# Editing a minibinder against a DUF29 protein

The target is a DUF29 domain-containing protein from Gloeothece.

Target sequence: MQTYDGDFYQWTVEQAQALRQRDLDSLDWDNLIEEIESLGKSDYARVSSKVMRIIQHKLKIDYVAIPECIKHWQHEIKVWQKDIKRQISPSMIRKLLVDLDELFLDAKDLVLDEYDVELPQECPYSLDELVSSEKR

Starting binder: NSDEFQFGDDDDSIAALIFRSLLSDFSPNPKYRKQLQPFADELEKNNGALSRESFDEFMKLARKFVKEEAQ

Structure prediction before any mutation:
Amino acid sequence: MQTYDGDFYQWTVEQAQALRQRDLDSLDWDNLIEEIESLGKSDYARVSSKVMRIIQHKLKIDYVAIPECIKHWQHEIKVWQKDIKRQISPSMIRKLLVDLDELFLDAKDLVLDEYDVELPQECPYSLDELVSSEKR
Amino acid sequence: NSDEFQFGDDDDSIAALIFRSLLSDFSPNPKYRKQLQPFADELEKNNGALSRESFDEFMKLARKFVKEEAQ
């Protein structure tokens, strides 16, 4: 059996085989747990980064408001909202709400790096506004 | 007044997912459950409908709860 550090691809093949056979004694429990947790963290990051980009673009639409850019920014938001609808899960909702202030500050920094505008001190958007294409 | 949201008629909507997920996460704590119960009661009594004002208040309250827990 290949070690996790020596040949990662072979390790995944062998661990998957051990799981299929329910061979508990051959399982690398610590590394399997770490890889499963890493998949979950990566999955959340994919959703949370899109939420941050939606905040950034809503801030640009609402406060930078360059007429020639608004349709493009709205389109990008719609694309990200479609991706989020497919990717979001119930367990992510609370975590996104916990992270919302941080995501807003990151988005605000990106807008202020590019534009000289005044932006709100707190996120003016609710989570449902950010992740849903429906106005509410 | 405002329009009603029909969460029960669209069980796969993002708003319904958000409402159900947050209600489930906070309801085990009696402090939060007491404050959230009126929203669950409204939804049940109105066949899955929640007023816009009630949903917005729910979202404000849930955001307040997560901030209190972060302290």
């Amino acid at each position: 059996m290949q070690t996790y550090d020596g040949d990662f691809y072979q390790w995944t093949v062998e661990q998957a085989q051990a799981l299929r056979q329910r061979d508990l004694d051959s399982l690398d429990w610590d590394n399997l747990i770490e890889e499963i947790e890493s998949l979950g963290k990566s999955d959340y990051a994919r959703v949370s980064s899109k939420v941050m980009r939606i905040i950034q673009h809503k801030l640009k639409i609402d406060y930078v408001a360059i007429p020639e850019c608004i349709k493009h920014w709205q389109h990008e938001i719609k694309v990200w909202q479609k991706d989020i609808k497919r990717q979001i899960s119930p367990s992510m909702i609370r975590k996104l709400l916990v992270d919302l202030d941080e995501l807003f500050l990151d988005a605000k920094d990106l807008v202020l790096d590019e534009y000289d505008v005044e932006l709100p001190q707190e996120c003016p958007y609710s989570l449902d506004e950010l992740v849903s294409s429906e106005k509410r | 007044n405002s329009d009603e949201f029909q969460f029960g008629d669209d069980d796969d909507s993002i708003a319904a997912l958000i409402f159900r997920s947050l209600l489930s996460d906070f309801s085990p704590n009696p402090k939060y459950r007491k404050q959230l119960q009126p929203f669950a009661d409204e939804l049940e009594k109105n066949n899955g409908a929640l007023s816009r004002e009630s949903f917005d208040e729910f979202m404000k309250l849930a955001r307040k709860f997560v901030k209190e827990e972060a302290q």

Every structure here is modelled, and every binding outcome is predicted from that model rather than measured.

## Round 1: glutamate 69 to tyrosine

We begin in the binder's third helix, changing glutamate 69 to tyrosine, and get a large predicted loss. Glu69 forms a salt bridge with target Arg94, whereas the variant cannot be placed reliably on the target. Losing that charge pair is a plausible cause. The starting binder remains our parent sequence.

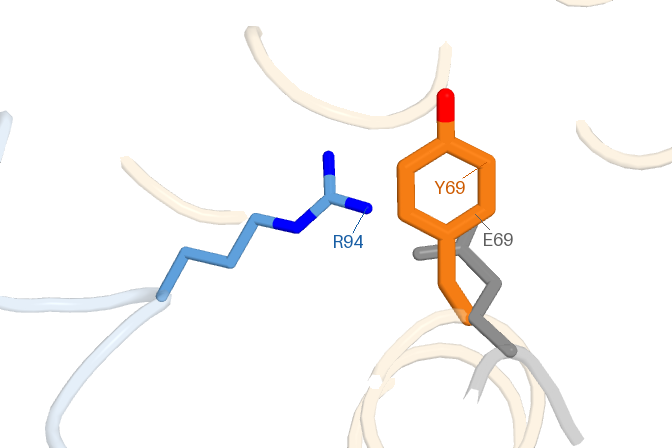
Glutamate 69 to tyrosine near target Arg94, overlaid on the parent's pose, with the old side chain gray, the new one orange and target residues blue. Throughout, dashed lines are the polar contacts of just the one model drawn; a bond that most other predictions lack is treated as absent in the text.

## Round 2: isoleucine 14 to leucine, alanine 62 to valine

Next come isoleucine 14 to leucine in the first helix and alanine 62 to valine in the third. The pair is predicted to be tolerated, ranking about the same. Leu14 keeps isoleucine's contacts with target Val131 and Ser132, while Val62 rests against target Leu97, which alanine only grazes. We keep the parent sequence.

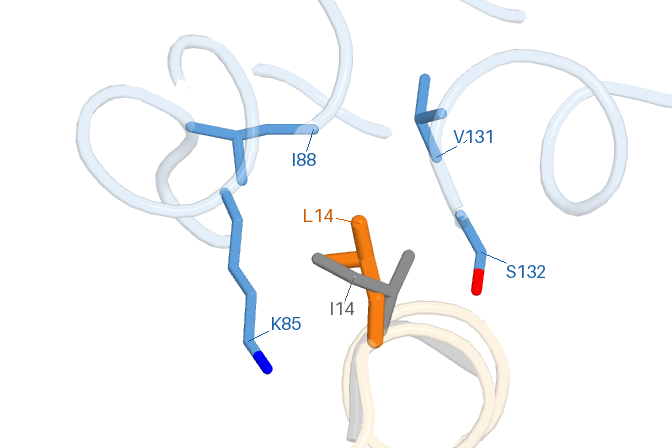
Isoleucine 14 to leucine, with target Lys85, Ile88, Val131 and Ser132.

## Round 3: leucine 17 to methionine

Changing leucine 17 to methionine, in the first helix, is predicted to stabilize the complex. Leucine contacts only target Pro90; methionine also reaches Ile88, Ser89 and Ile93. Its longer, flexible chain probably follows this largely nonpolar surface more closely. Met17 joins the parent sequence.

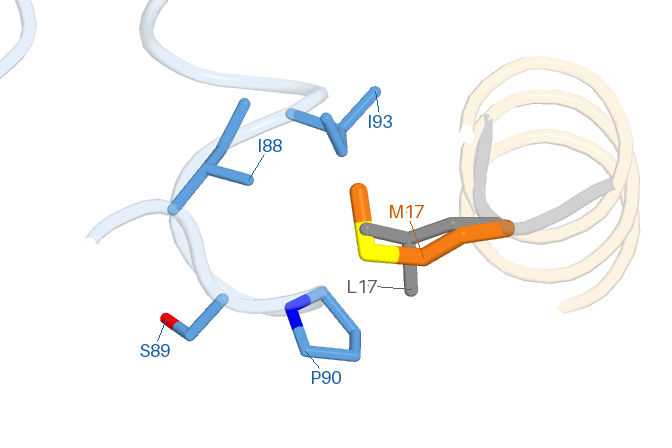
Leucine 17 to methionine, with target Ile88, Ser89, Pro90 and Ile93.

## Round 4: arginine 63 to phenylalanine

In the third helix, arginine 63 to phenylalanine ranks lower. Both side chains lie against target Leu97 and Leu100, but the ring gives up a salt bridge to target Asp101 and a hydrogen bond to the backbone of target Cys123. Nonpolar packing alone seems insufficient here, and Arg63 stays.

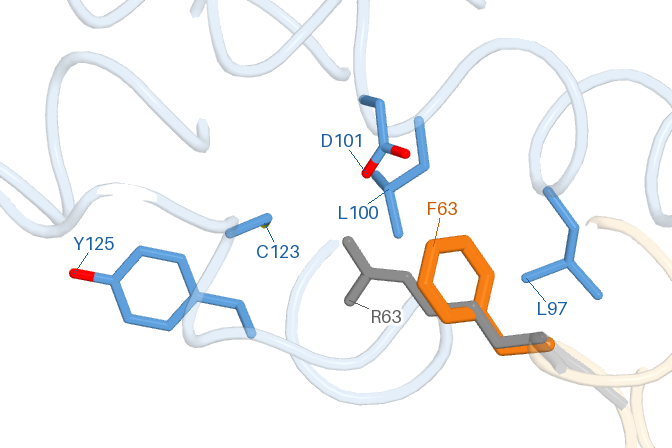
Arginine 63 to phenylalanine, with target Leu97, Leu100, Asp101 and Cys123.

## Round 5: methionine 17 to leucine, isoleucine 18 to methionine

Now we combine methionine 17 to leucine with isoleucine 18 to methionine, for a predicted loss. Met18 adds target Leu127 and Val131 to isoleucine's contacts, but Leu17 retreats to target Pro90 alone, and binder Arg63 loses contacts too. Undoing round 3 may explain the drop, so we cannot judge Met18 separately. Neither edit is kept.

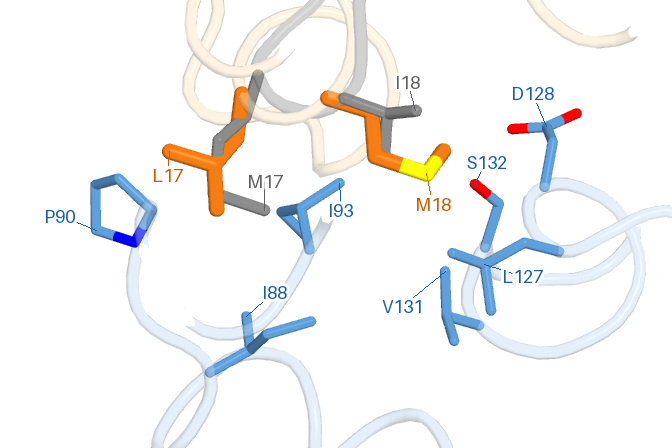
Methionine 17 to leucine and isoleucine 18 to methionine, with target Pro90, Ile93, Leu127 and Val131.

## Round 6: aspartate 25 to tyrosine

Aspartate 25 to tyrosine, in the first helix, is predicted to be severely damaging. Asp25 sits against target Arg94; with tyrosine, no dependable bound arrangement emerges. A small acidic group may suit that positive neighbour better than a bulky ring. We keep aspartate.

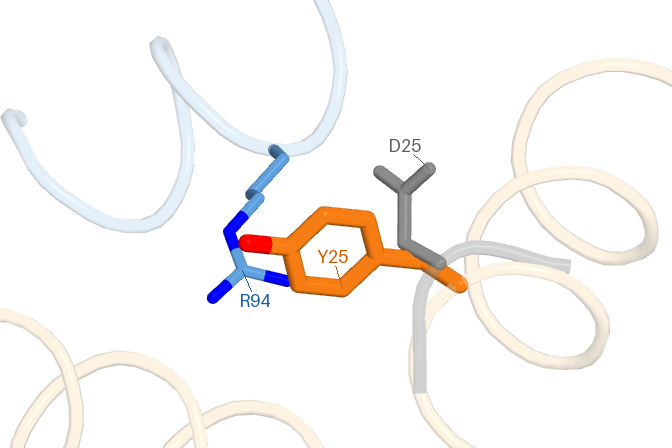
Aspartate 25 to tyrosine near target Arg94, overlaid on the parent's pose.

## Round 7: alanine 15 to arginine

Earlier in that helix, alanine 15 to arginine gives a predicted gain. Alanine merely brushes target Ser132, while arginine forms salt bridges with target Asp128 and Glu134. Binder Arg52 and Asp56 also pick up contacts with target Arg136. A long, positive side chain appears to complement the acidic patch, and we carry Arg15 forward.

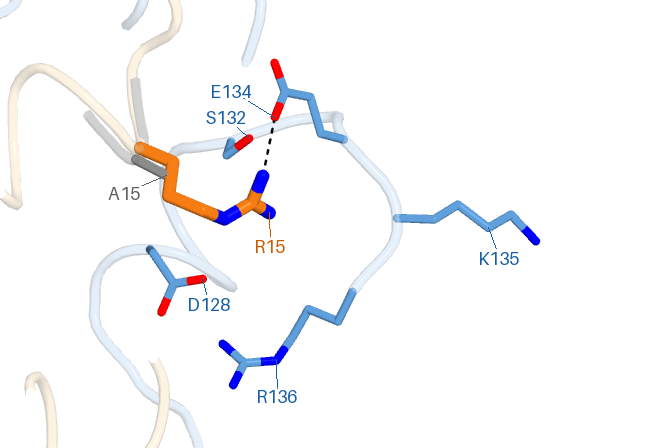
Alanine 15 to arginine, with target Asp128, Ser132, Glu134 and Arg136.

## Round 8: isoleucine 14 to tryptophan

Next door, isoleucine 14 to tryptophan ranks far lower. Ile14 now contacts target Lys85 and Val131. Tryptophan keeps Lys85, trades Val131 for Ile88 and Ser132, and makes a backbone hydrogen bond with target Glu134. Meanwhile, binder Met17 loses target Ile88, so the large ring may disturb its neighbour's packing. Ile14 stays.

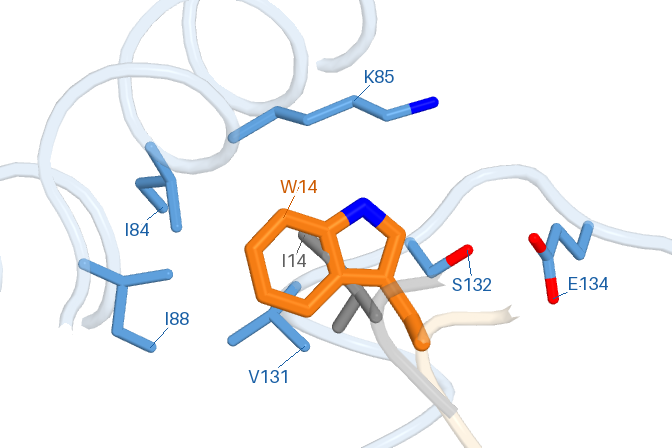
Isoleucine 14 to tryptophan, with target Lys85, Ile88, Val131, Ser132 and Glu134.

## Round 9: methionine 59 to tryptophan

In the third helix, methionine 59 to tryptophan is predicted to destabilize the complex greatly. Methionine hardly reaches target Leu127 and Asp128, whereas tryptophan meets target Leu97, Leu100, Ser126 and Leu127. These added contacts do not explain the loss, though crowding is possible. We discard the edit.

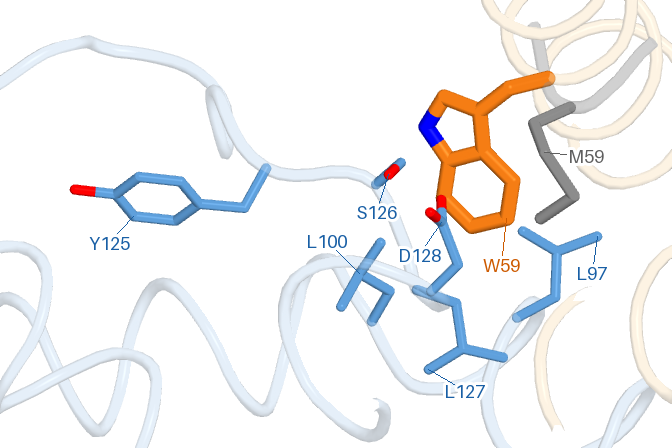
Methionine 59 to tryptophan, with target Leu97, Leu100, Ser126 and Leu127.

## Round 10: serine 21 to leucine

Serine 21 to leucine, in the first helix, brings a large predicted loss. Serine nestles against target Pro90 and Ile93 and hydrogen-bonds to the proline's backbone. The variant has no trustworthy placement. Leucine is bigger and lacks the hydroxyl, and either difference could matter. We retain serine.

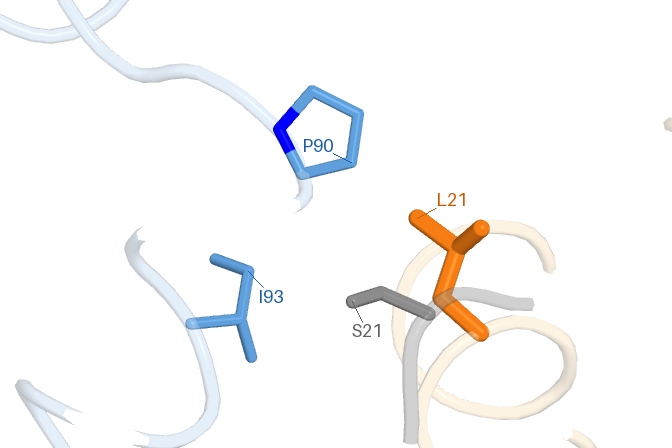
Serine 21 to leucine near target Pro90 and Ile93, overlaid on the parent's pose.

## Round 11: phenylalanine 55 to lysine, valine 66 to tyrosine

Together, phenylalanine 55 to lysine and valine 66 to tyrosine, both in the third helix, rank far lower. Lys55 still touches target Asp128 and adds salt bridges to it and Glu129. Tyr66 adds target Arg94 to valine's partners, Leu97 and Val98. However, binder Ile14, Phe26 and Arg52 each lose a contact, perhaps outweighing the additions. We cannot blame either edit alone, and keep neither.

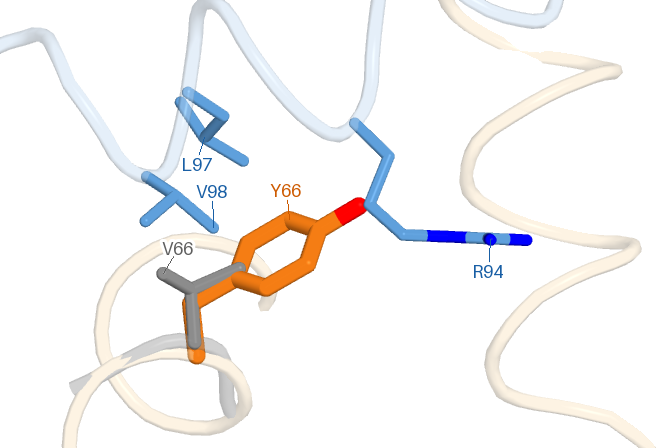
Valine 66 to tyrosine, with target Arg94, Leu97 and Val98.

## Round 12: alanine 62 to phenylalanine

With alanine 62 to phenylalanine, we see a large predicted loss. Both residues only skim target Leu97, so the contacts offer no explanation. Since valine is tolerated in round 2's pair, the ring may simply be too large for this spot. Ala62 remains.

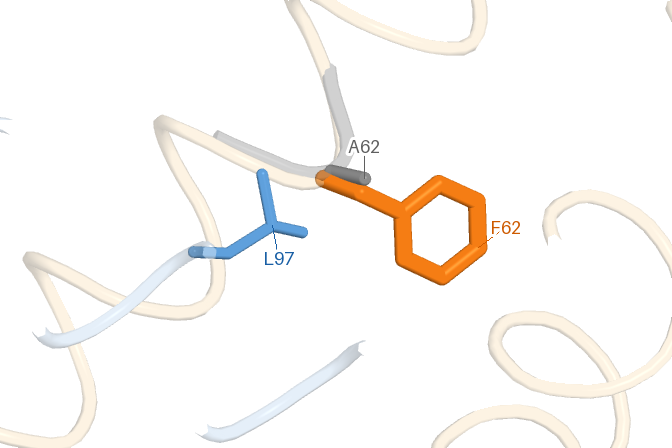
Alanine 62 to phenylalanine, with target Leu97.

## Round 13: arginine 63 to tyrosine

Arginine 63 to tyrosine is predicted to be tolerated, with essentially no change in rank. Tyrosine preserves the contact with target Leu100 and replaces the salt bridge to target Asp101 with a hydrogen bond. Recall phenylalanine, which lacks that hydroxyl: the comparison suggests Asp101 needs a polar partner here, charged or not. The parent sequence stands.

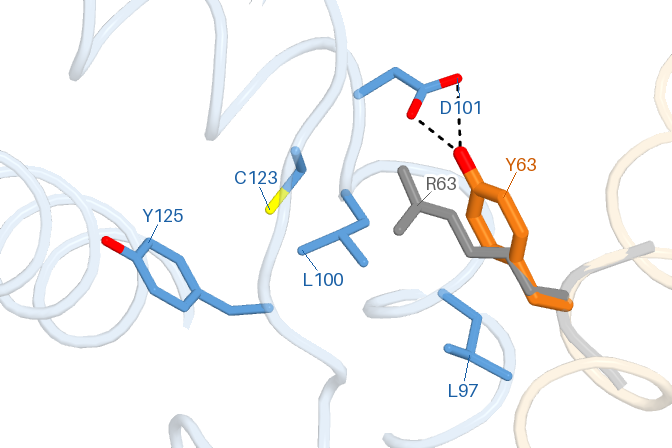
Arginine 63 to tyrosine, with target Leu97, Leu100 and Asp101.

## Round 14: alanine 62 to leucine, glutamate 69 to lysine

Pairing alanine 62 to leucine with glutamate 69 to lysine is predicted to be highly damaging. The modelled placement is too uncertain to read contacts from. Lysine reverses the charge that pairs with target Arg94, and leucine adds bulk near target Leu97. Either could be responsible, and both are dropped.

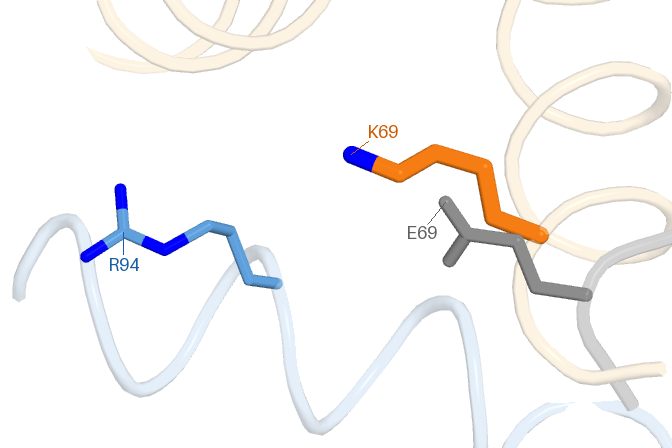
Glutamate 69 to lysine, with target Arg94.

## Round 15: serine 13 to aspartate

In a binder loop, serine 13 to aspartate ranks about level with the parent sequence. Serine scarcely meets target Glu134, and aspartate has no lasting target contact. Contacts shift elsewhere, including losses at target Arg136, but this position seems peripheral. We keep serine.

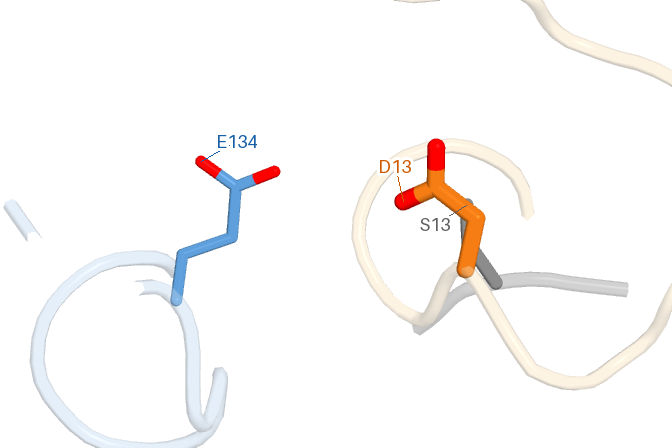
Serine 13 to aspartate, with target Glu134.

## Round 16: phenylalanine 39 to tyrosine, arginine 52 to tyrosine

We change phenylalanine 39 to tyrosine in the second helix and arginine 52 to tyrosine in the third. The combination is predicted to be advantageous. Position 39 has no steady target contact either way. Tyr52 stays against target Arg136 but loses arginine's hydrogen bond to its backbone, while binder Arg15 gains one to the backbone of target Glu134. Removing a positive charge beside Arg136 may help, though neither edit is tested alone. Both are carried forward.

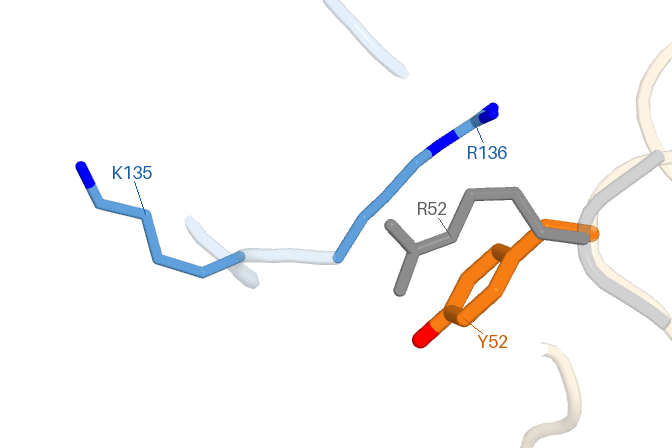
Arginine 52 to tyrosine, with target Lys135 and Arg136.

## The resulting design

The best design combines alanine 15 to arginine, leucine 17 to methionine, phenylalanine 39 to tyrosine and arginine 52 to tyrosine. It ranks far higher than the start, and its interface is predicted with confidence.

Final binder: NSDEFQFGDDDDSIRAMIFRSLLSDFSPNPKYRKQLQPYADELEKNNGALSYESFDEFMKLARKFVKEEAQ

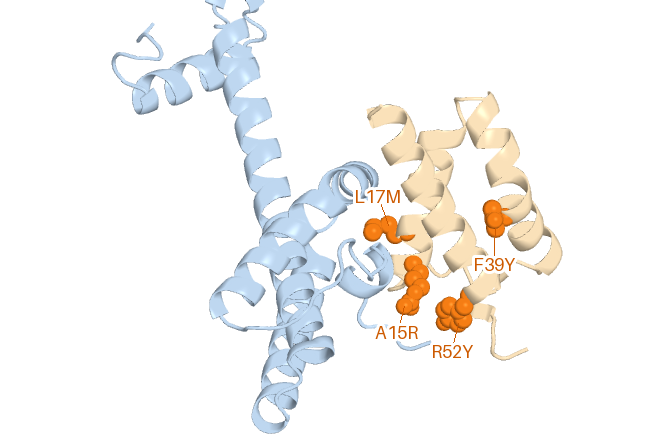
The final complex, with the target pale blue, the binder pale orange and the changed side chains as orange spheres.

## What this target wants

The predictions favor an interface carried by the binder's first and third helices. In the first, they favor flexible, nonpolar Met17 against target Ile88, Pro90 and Ile93, and small Ser21 hydrogen-bonded to that proline's backbone. Positive Arg15 suits target Asp128 and Glu134. Position 14 takes a medium aliphatic side chain, while binder Ile18 and Leu22 pack around target Ile93.

In the third helix, position 63 appears to need both packing against target Leu100 and a polar group for target Asp101, which binder Lys67 also engages. Binder Val66 covers target Leu97 and Val98, Phe55 lies against target Asp128, and Tyr52 and Asp56 meet target Arg136. Around target Arg94, the predictions favor keeping both binder acids, Asp25 and Glu69.

They argue against removing those acids, or placing tryptophan at binder positions 14 or 59, leucine at 21 or phenylalanine at 62. Several variants add contacts and still rank far lower, so extra contact alone is a poor guide to predicted binding.